# Fitting a minibinder to a Streptomyces VOC family protein

The starting design is a 93-residue minibinder that lays its first two helices against a VOC family protein from an unclassified Streptomyces.

Target sequence: MSISIGNVCIDTTGLAGASVFWQAVTGYEIASSDGATTYLQDPAKSAVGLSLQRVPEPRVGKNRTHVNLSTDDLACQVDRISELGATVVRRFDEDGWVVLADPAGNQFCVIAA

Starting design: SKRSIAVTRALIEIGNMFEKKYGPKPDFALVLLNFYQAFKKGKKSAEEELEEIKKKYPKYYELFKKLVEIILKIGDADELYKKMIEAAEELLQ

The predicted pose of the binder on its target:
Amino acid sequence: MSISIGNVCIDTTGLAGASVFWQAVTGYEIASSDGATTYLQDPAKSAVGLSLQRVPEPRVGKNRTHVNLSTDDLACQVDRISELGATVVRRFDEDGWVVLADPAGNQFCVIAA
Amino acid sequence: SKRSIAVTRALIEIGNMFEKKYGPKPDFALVLLNFYQAFKKGKKSAEEELEEIKKKYPKYYELFKKLVEIILKIGDADELYKKMIEAAEELLQ
Repeated sequence: MSISIGNVCIDTTGLAGASVFWQAVTGYEIASSDGATTYLQDPAKSAVGLSLQRVPEPRVGKNRTHVNLSTDDLACQVDRISELGATVVRRFDEDGWVVLADPAGNQFCVIAA
Repeated sequence: SKRSIAVTRALIEIGNMFEKKYGPKPDFALVLLNFYQAFKKGKKSAEEELEEIKKKYPKYYELFKKLVEIILKIGDADELYKKMIEAAEELLQ
């Protein structure tokens, strides 16, 4: 008998755009989409999946939970993700991570592995 | 590449523009995401996906046909982004 994290869900006001953004950022594949939720999965099937769920309300306040993306090239990935439309919220480059927001304002980190 | 990022950024914005105008549509979100995946695989895959859109989702065909034309014609990344957004603004009226 066990329990585990099956996927991490990001609520967004703009599902189509967020789906493309998060697929571009992660390289994950579409597992399914029903117009209310897009399910993205690691093509290697080793990392936890990511889902995008449409909600009518924009984010208010700080995220109480957020995604941490790991990379072997922090500067390159922060530049690329910013060019895709993310906003840098706060930099901790010397400590090995940067906080960003996706185009809908959901915050996440990119972390040097 | 700068061109690939420009196309991706434009598709993200086009998705936002569509849903702002028409609300969420299951078929549009799927078509947009499948088109992006086809574009990543290369020009031939994007053209094949355009034919699939014509067959299965004809109401979106003119938009994606125009986007493919722009992608194939324009080399400059900034101009490419701008032209894709302009085309979407016209066709989503």

Binder helix 1 runs from the target's E83 and L84 toward its L15 and A16, while helix 2 covers target V20, Q23 and I30. All structures and binding effects here are inferred by computation, not observed. Each step makes substitutions in the incumbent, the best binder so far.

## Along both helices

Step 1 combines I5->M, P24->R and K40->A. I5 rests on target E83 and P24 on target R54, while K40 has no regular partner. The trio leaves a weaker predicted binder. It cannot be placed reliably on the target, so the cause is unclear.

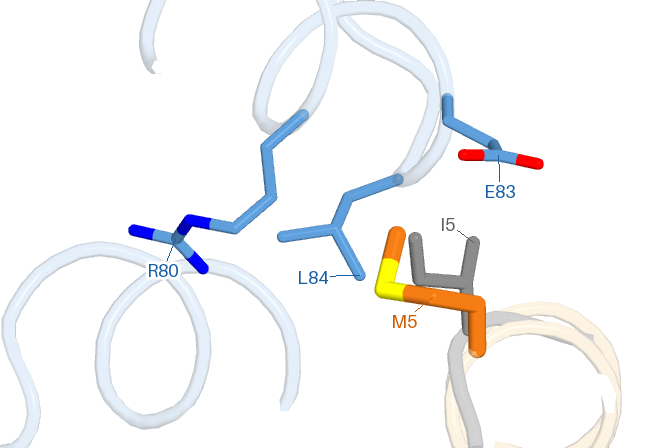
I5->M near target R80, E83 and L84, with the old side chain gray, the new one orange and target residues blue. In every panel, a dashed line is a polar contact in that particular model; the text goes by what most predictions agree on, which may be fewer bonds.

Step 2 revisits two of those sites with I5->T and P24->Y, adding L32->M where leucine meets target A16 and V20. In predicted binding, this makes the design inferior to the incumbent. Its placement is uncertain too. Both steps remove a proline that may brace the loop, but neither isolates it.

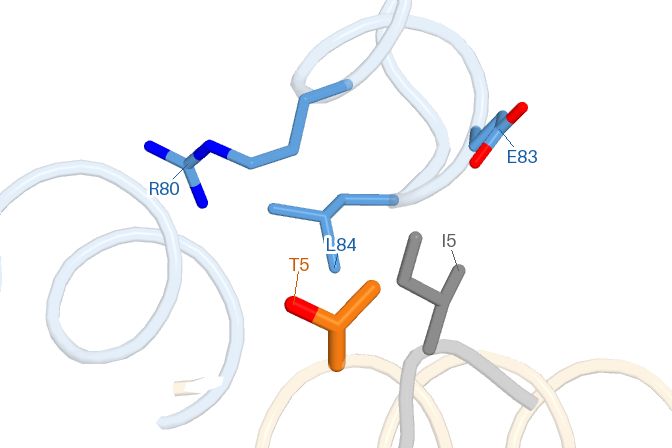
I5->T beside target R80, E83 and L84.

Step 3 makes N34->H, where asparagine grazes target I30. The binder bearing it is expected to stick about as well as the incumbent, which stays. Histidine settles against I30 and binder R9 gains a hydrogen bond to the target's E83 backbone, without evident benefit.

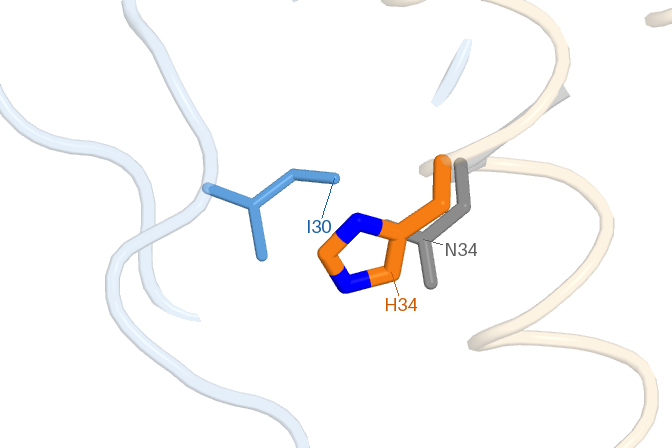
N34->H beside target I30.

## Helix 1 against target L84 and V20

Step 4 tries R9->M, replacing an arginine that lies on target L84 and G85. The result is a weaker binder in the model, with no dependable placement. A target helix ends here, and its free backbone carbonyls may prefer a positive hydrogen bond donor.

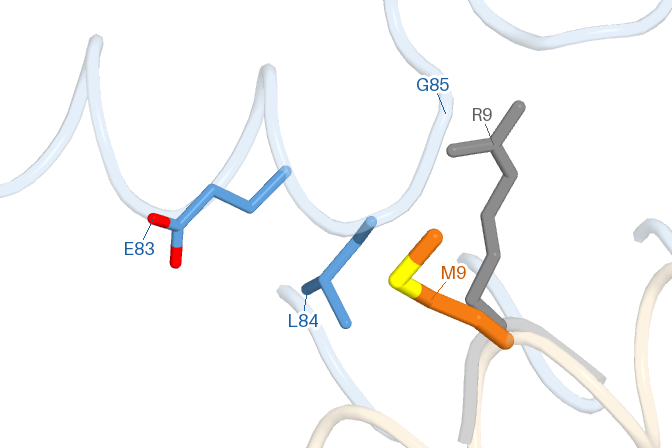
R9->M near target E83, L84 and G85.

Step 5 repeats R9->M with N16->S and N34->V. N16 skims target G14 and G17, and N34 skims target I30. Computed binding is inferior to the incumbent's, and the position is again unresolved. Losing arginine could suffice to explain this.

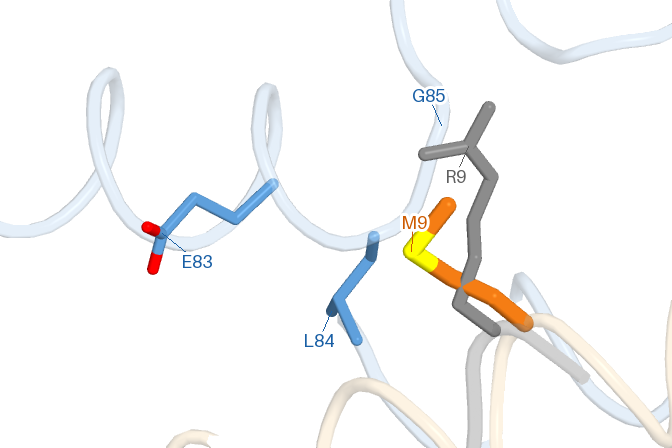
R9->M with target E83, L84 and G85.

Step 6 brings R9->F, P24->E and L30->H, at residues meeting target L84 and G85, R54 and, faintly, S33, respectively. This binder is predicted to stick worse than the incumbent. Its contacts are uncertain, though phenylalanine, like methionine, lacks arginine's polar tip.

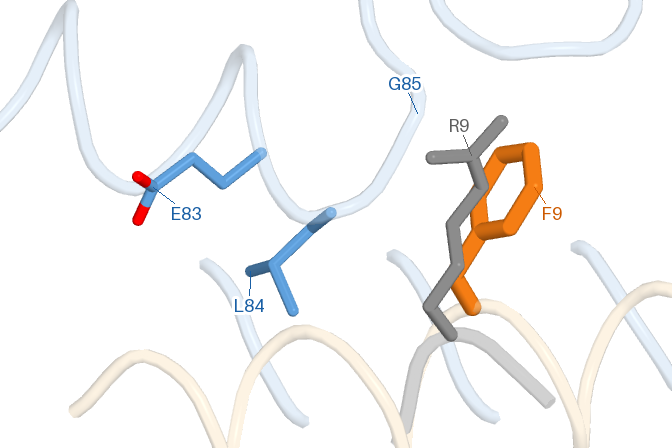
R9->F, laid onto the earlier design's pose, near target E83, L84 and G85.

Step 7 joins I5->V, I12->F and E19->D. I5 touches target E83, I12 nestles among target G17, V20 and F21, and E19 hydrogen bonds to the target backbone at L15 and A16. The set leaves a weaker predicted binder with no settled position. Phenylalanine may crowd its site, or aspartate may fall short of the backbone.

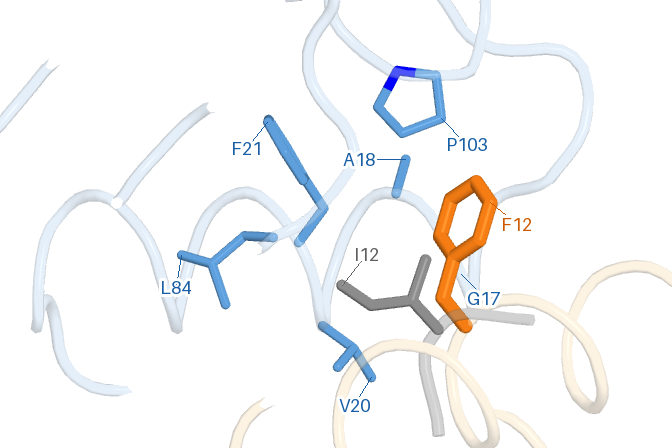
I12->F among target G17, V20, F21 and L84.

Step 8 changes that same isoleucine alone, with I12->L. For binding, this is computed to be inferior to the incumbent. No reliable arrangement emerges, but since the two residues are isomers, shape probably matters here beyond hydrophobicity.

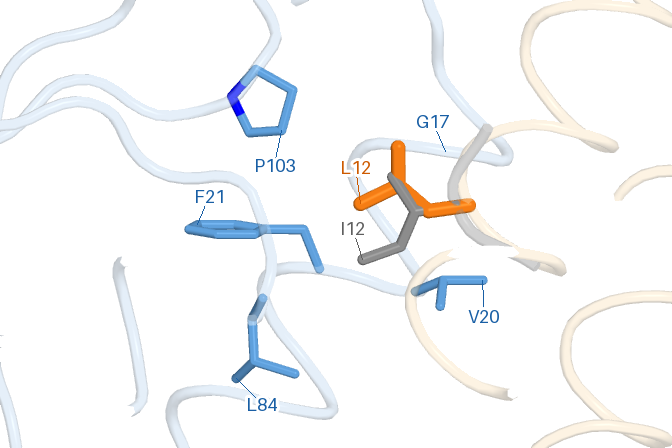
I12->L among target G17, V20, F21 and L84.

## Helix 2 against target Q23 and I30

Step 9 makes L33->A, where leucine presses on target S19, V20, Q23 and I30. The binder bearing it is predicted to stick far better and becomes the incumbent. A33 touches target I30, and its backbone hydrogen bonds to target Q23. Binder N34 and Q37 gain contact with target I30 and E29, respectively. Leucine was plausibly a wedge, and trimming it lets the helix settle.

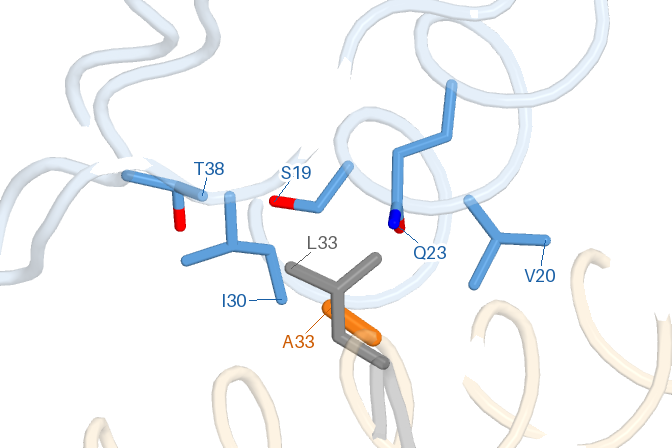
L33->A facing target S19, V20, Q23 and I30.

Step 10 combines L11->Q, L32->I, N34->I and Q37->F. On the target, L11 brushes V20, L32 covers A16 and V20, and N34 meets I30. Binder Q37 touches target E29 and hydrogen bonds to Q23 and the I30 backbone. The substitutions leave a much weaker predicted binder that cannot be positioned with confidence. Lost hydrogen bonds and altered packing could both contribute.

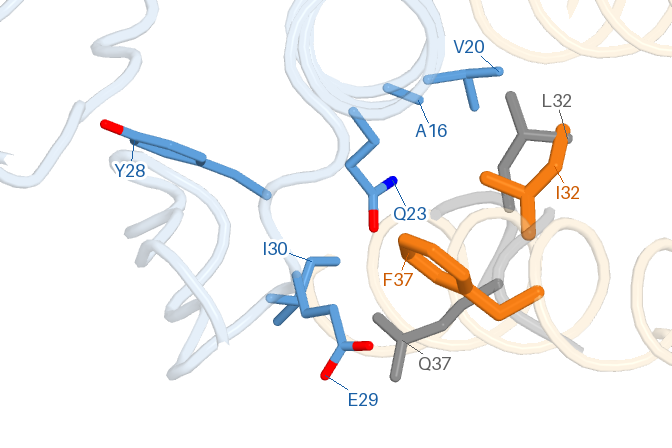
Q37->F and L32->I near target A16, V20, Q23, E29 and I30.

Step 11 replaces only that glutamine, with Q37->Y. In modelled binding, it is inferior to the incumbent. Tyrosine lies against target E29 and hydrogen bonds to it, but glutamine's bonds disappear, as do the contacts of binder R9 with target G85 and binder N34 with target I30. The ring probably shifts the fit.

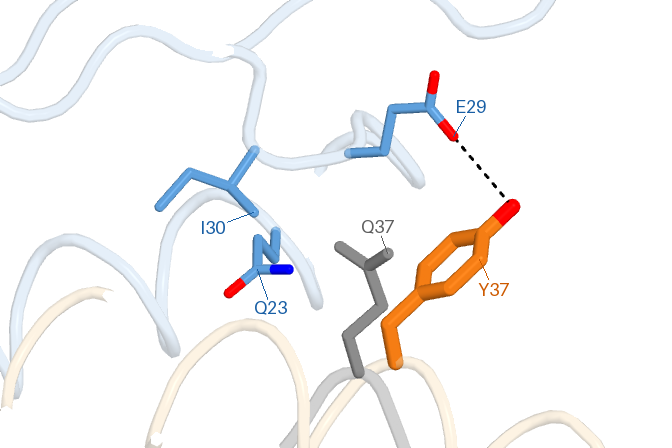
Q37->Y beside target Q23, E29 and I30.

## The edges of the interface

Step 12 applies N16->E, A29->T and N34->H. N16 grazes target G17, A29 sits on target L15 and A16, and N34 on target I30. This binder is expected to stick better and takes over as incumbent. T29 and H34 keep their predecessors' partners, while E16 stays peripheral. Binder E19 loses its packing against target A16 but forms a salt bridge with target R54, and binder I12 and P26 reach target L84 and D34. A small reseating may explain the gain, though no single substitution can claim it.

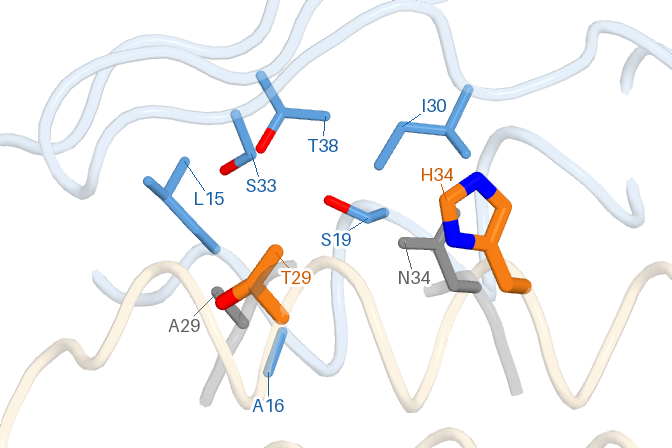
A29->T and N34->H near target L15, A16 and I30.

Step 13 makes K25->S, L30->Q and A46->L. Only L30 has steady partners, target I30, S32 and S33. The changes leave a weaker computed binder. Q30 hydrogen bonds to the target's S33 backbone, but binder I12, P26 and F28 lose touch with target L84, D34 and A16, respectively, which may outweigh that bond.

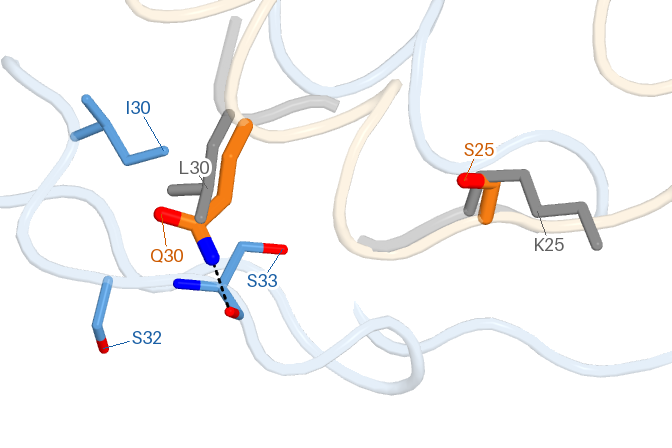
L30->Q and K25->S with target I30, S32 and S33.

Step 14 makes K25->S and L30->Q again, now with E13->D and K40->R, at two more positions lacking steady partners. Predicted binding is superior to the incumbent's, so all four carry forward. R40 lies on target G27 and hydrogen bonds to the Q23 and Y28 backbone. Binder Q30 spans target S33 through G35, T29 hydrogen bonds to target R54, S25 only grazes it, and D13 stays clear. Given step 13, arginine's reach toward backbone carbonyls is an attractive explanation, but it is never tested alone.

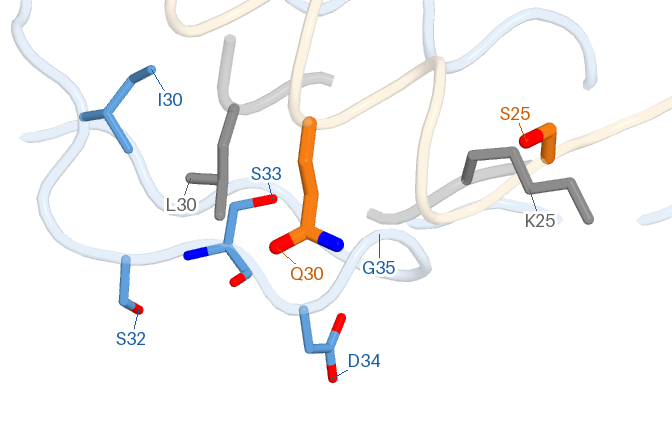
L30->Q and K25->S with target I30, S33, D34 and G35.

Step 15 combines L11->N, E19->K, A33->E and Q37->E. L11 brushes target V20, and E19 bonds to target R54 and the A16 backbone. A33's backbone bonds to target Q23, and Q37 to the target's I30 backbone. This binder is predicted to stick far worse than the incumbent. Its placement is unreliable, but lysine could repel target R54, and glutamate could restore the crowding at binder position 33.

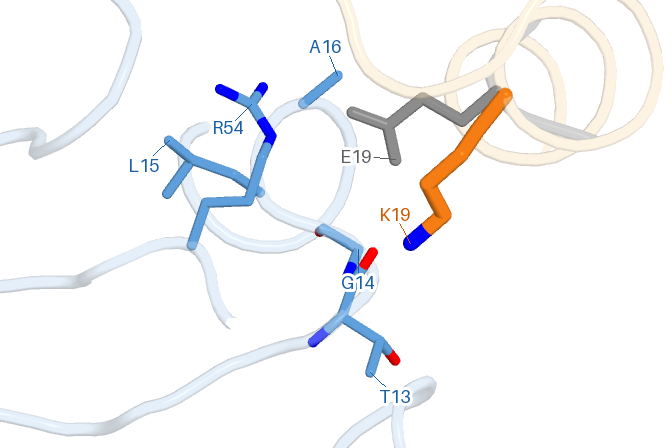
E19->K, laid onto the earlier design's pose, near target G14, L15, A16 and R54.

Step 16 tries E16->Q, S25->N, Q30->L and H34->F. E16 and S25 skim target P103 and R54, Q30 lies along target S33 through G35, and H34 meets target I30. The set leaves an about equally good predicted binder, and the incumbent stays. L30 and F34 keep the same partners, suggesting tolerant positions. Binder E19 and T29 lose their polar links to target R54 at no apparent net cost.

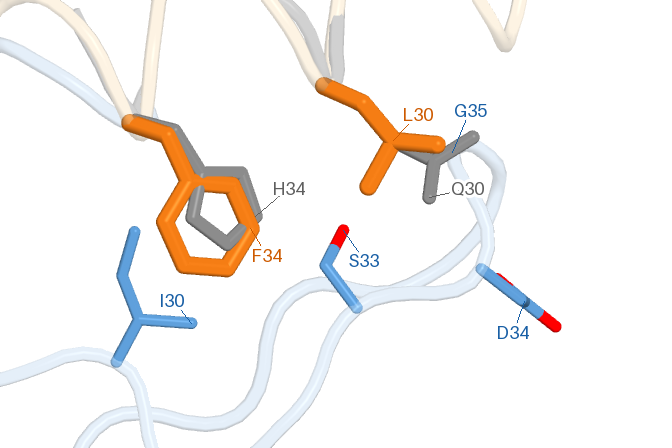
Q30->L and H34->F beside target I30, S33, D34 and G35.

## The whole interface

The best design comes from step 14. It carries E13->D, N16->E, K25->S, A29->T, L30->Q, L33->A, N34->H and K40->R, has a confidently modelled interface, and is predicted to bind far better than the start.

Final design: SKRSIAVTRALIDIGEMFEKKYGPSPDFTQVLAHFYQAFRKGKKSAEEELEEIKKKYPKYYELFKKLVEIILKIGDADELYKKMIEAAEELLQ

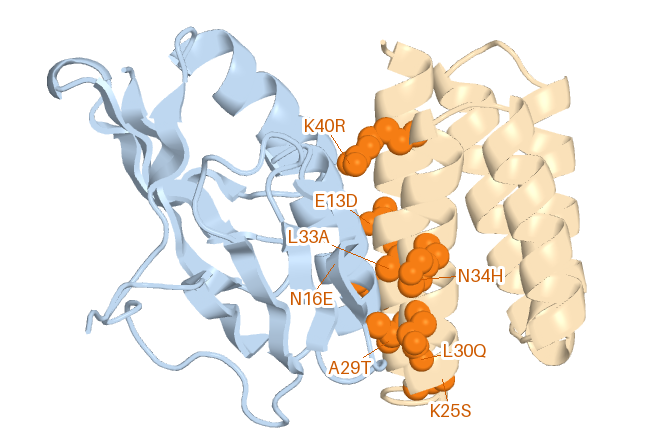
The final complex, with the target pale blue, the binder pale orange and side chains that differ from the start as orange spheres.

The predictions favor a hydrophobic center of binder I12, L32 and Y36 around target V20, with isoleucine preferred over leucine at 12. The clearest lesson is to keep binder position 33 small. Around that center, they favor polar side chains that reach the target's backbone: arginine at 9, glutamine at 37 and, on evidence from combined substitutions only, glutamate at 19 and arginine at 40. Threonine fits at binder position 29, while 30 and 34 appear to accept polar or hydrophobic residues. The changes to avoid in the binder are bulk at 33, aromatic rings at 37, hydrophobic replacements at 9 and, more tentatively, a positive charge at 19 or the loss of proline at 24.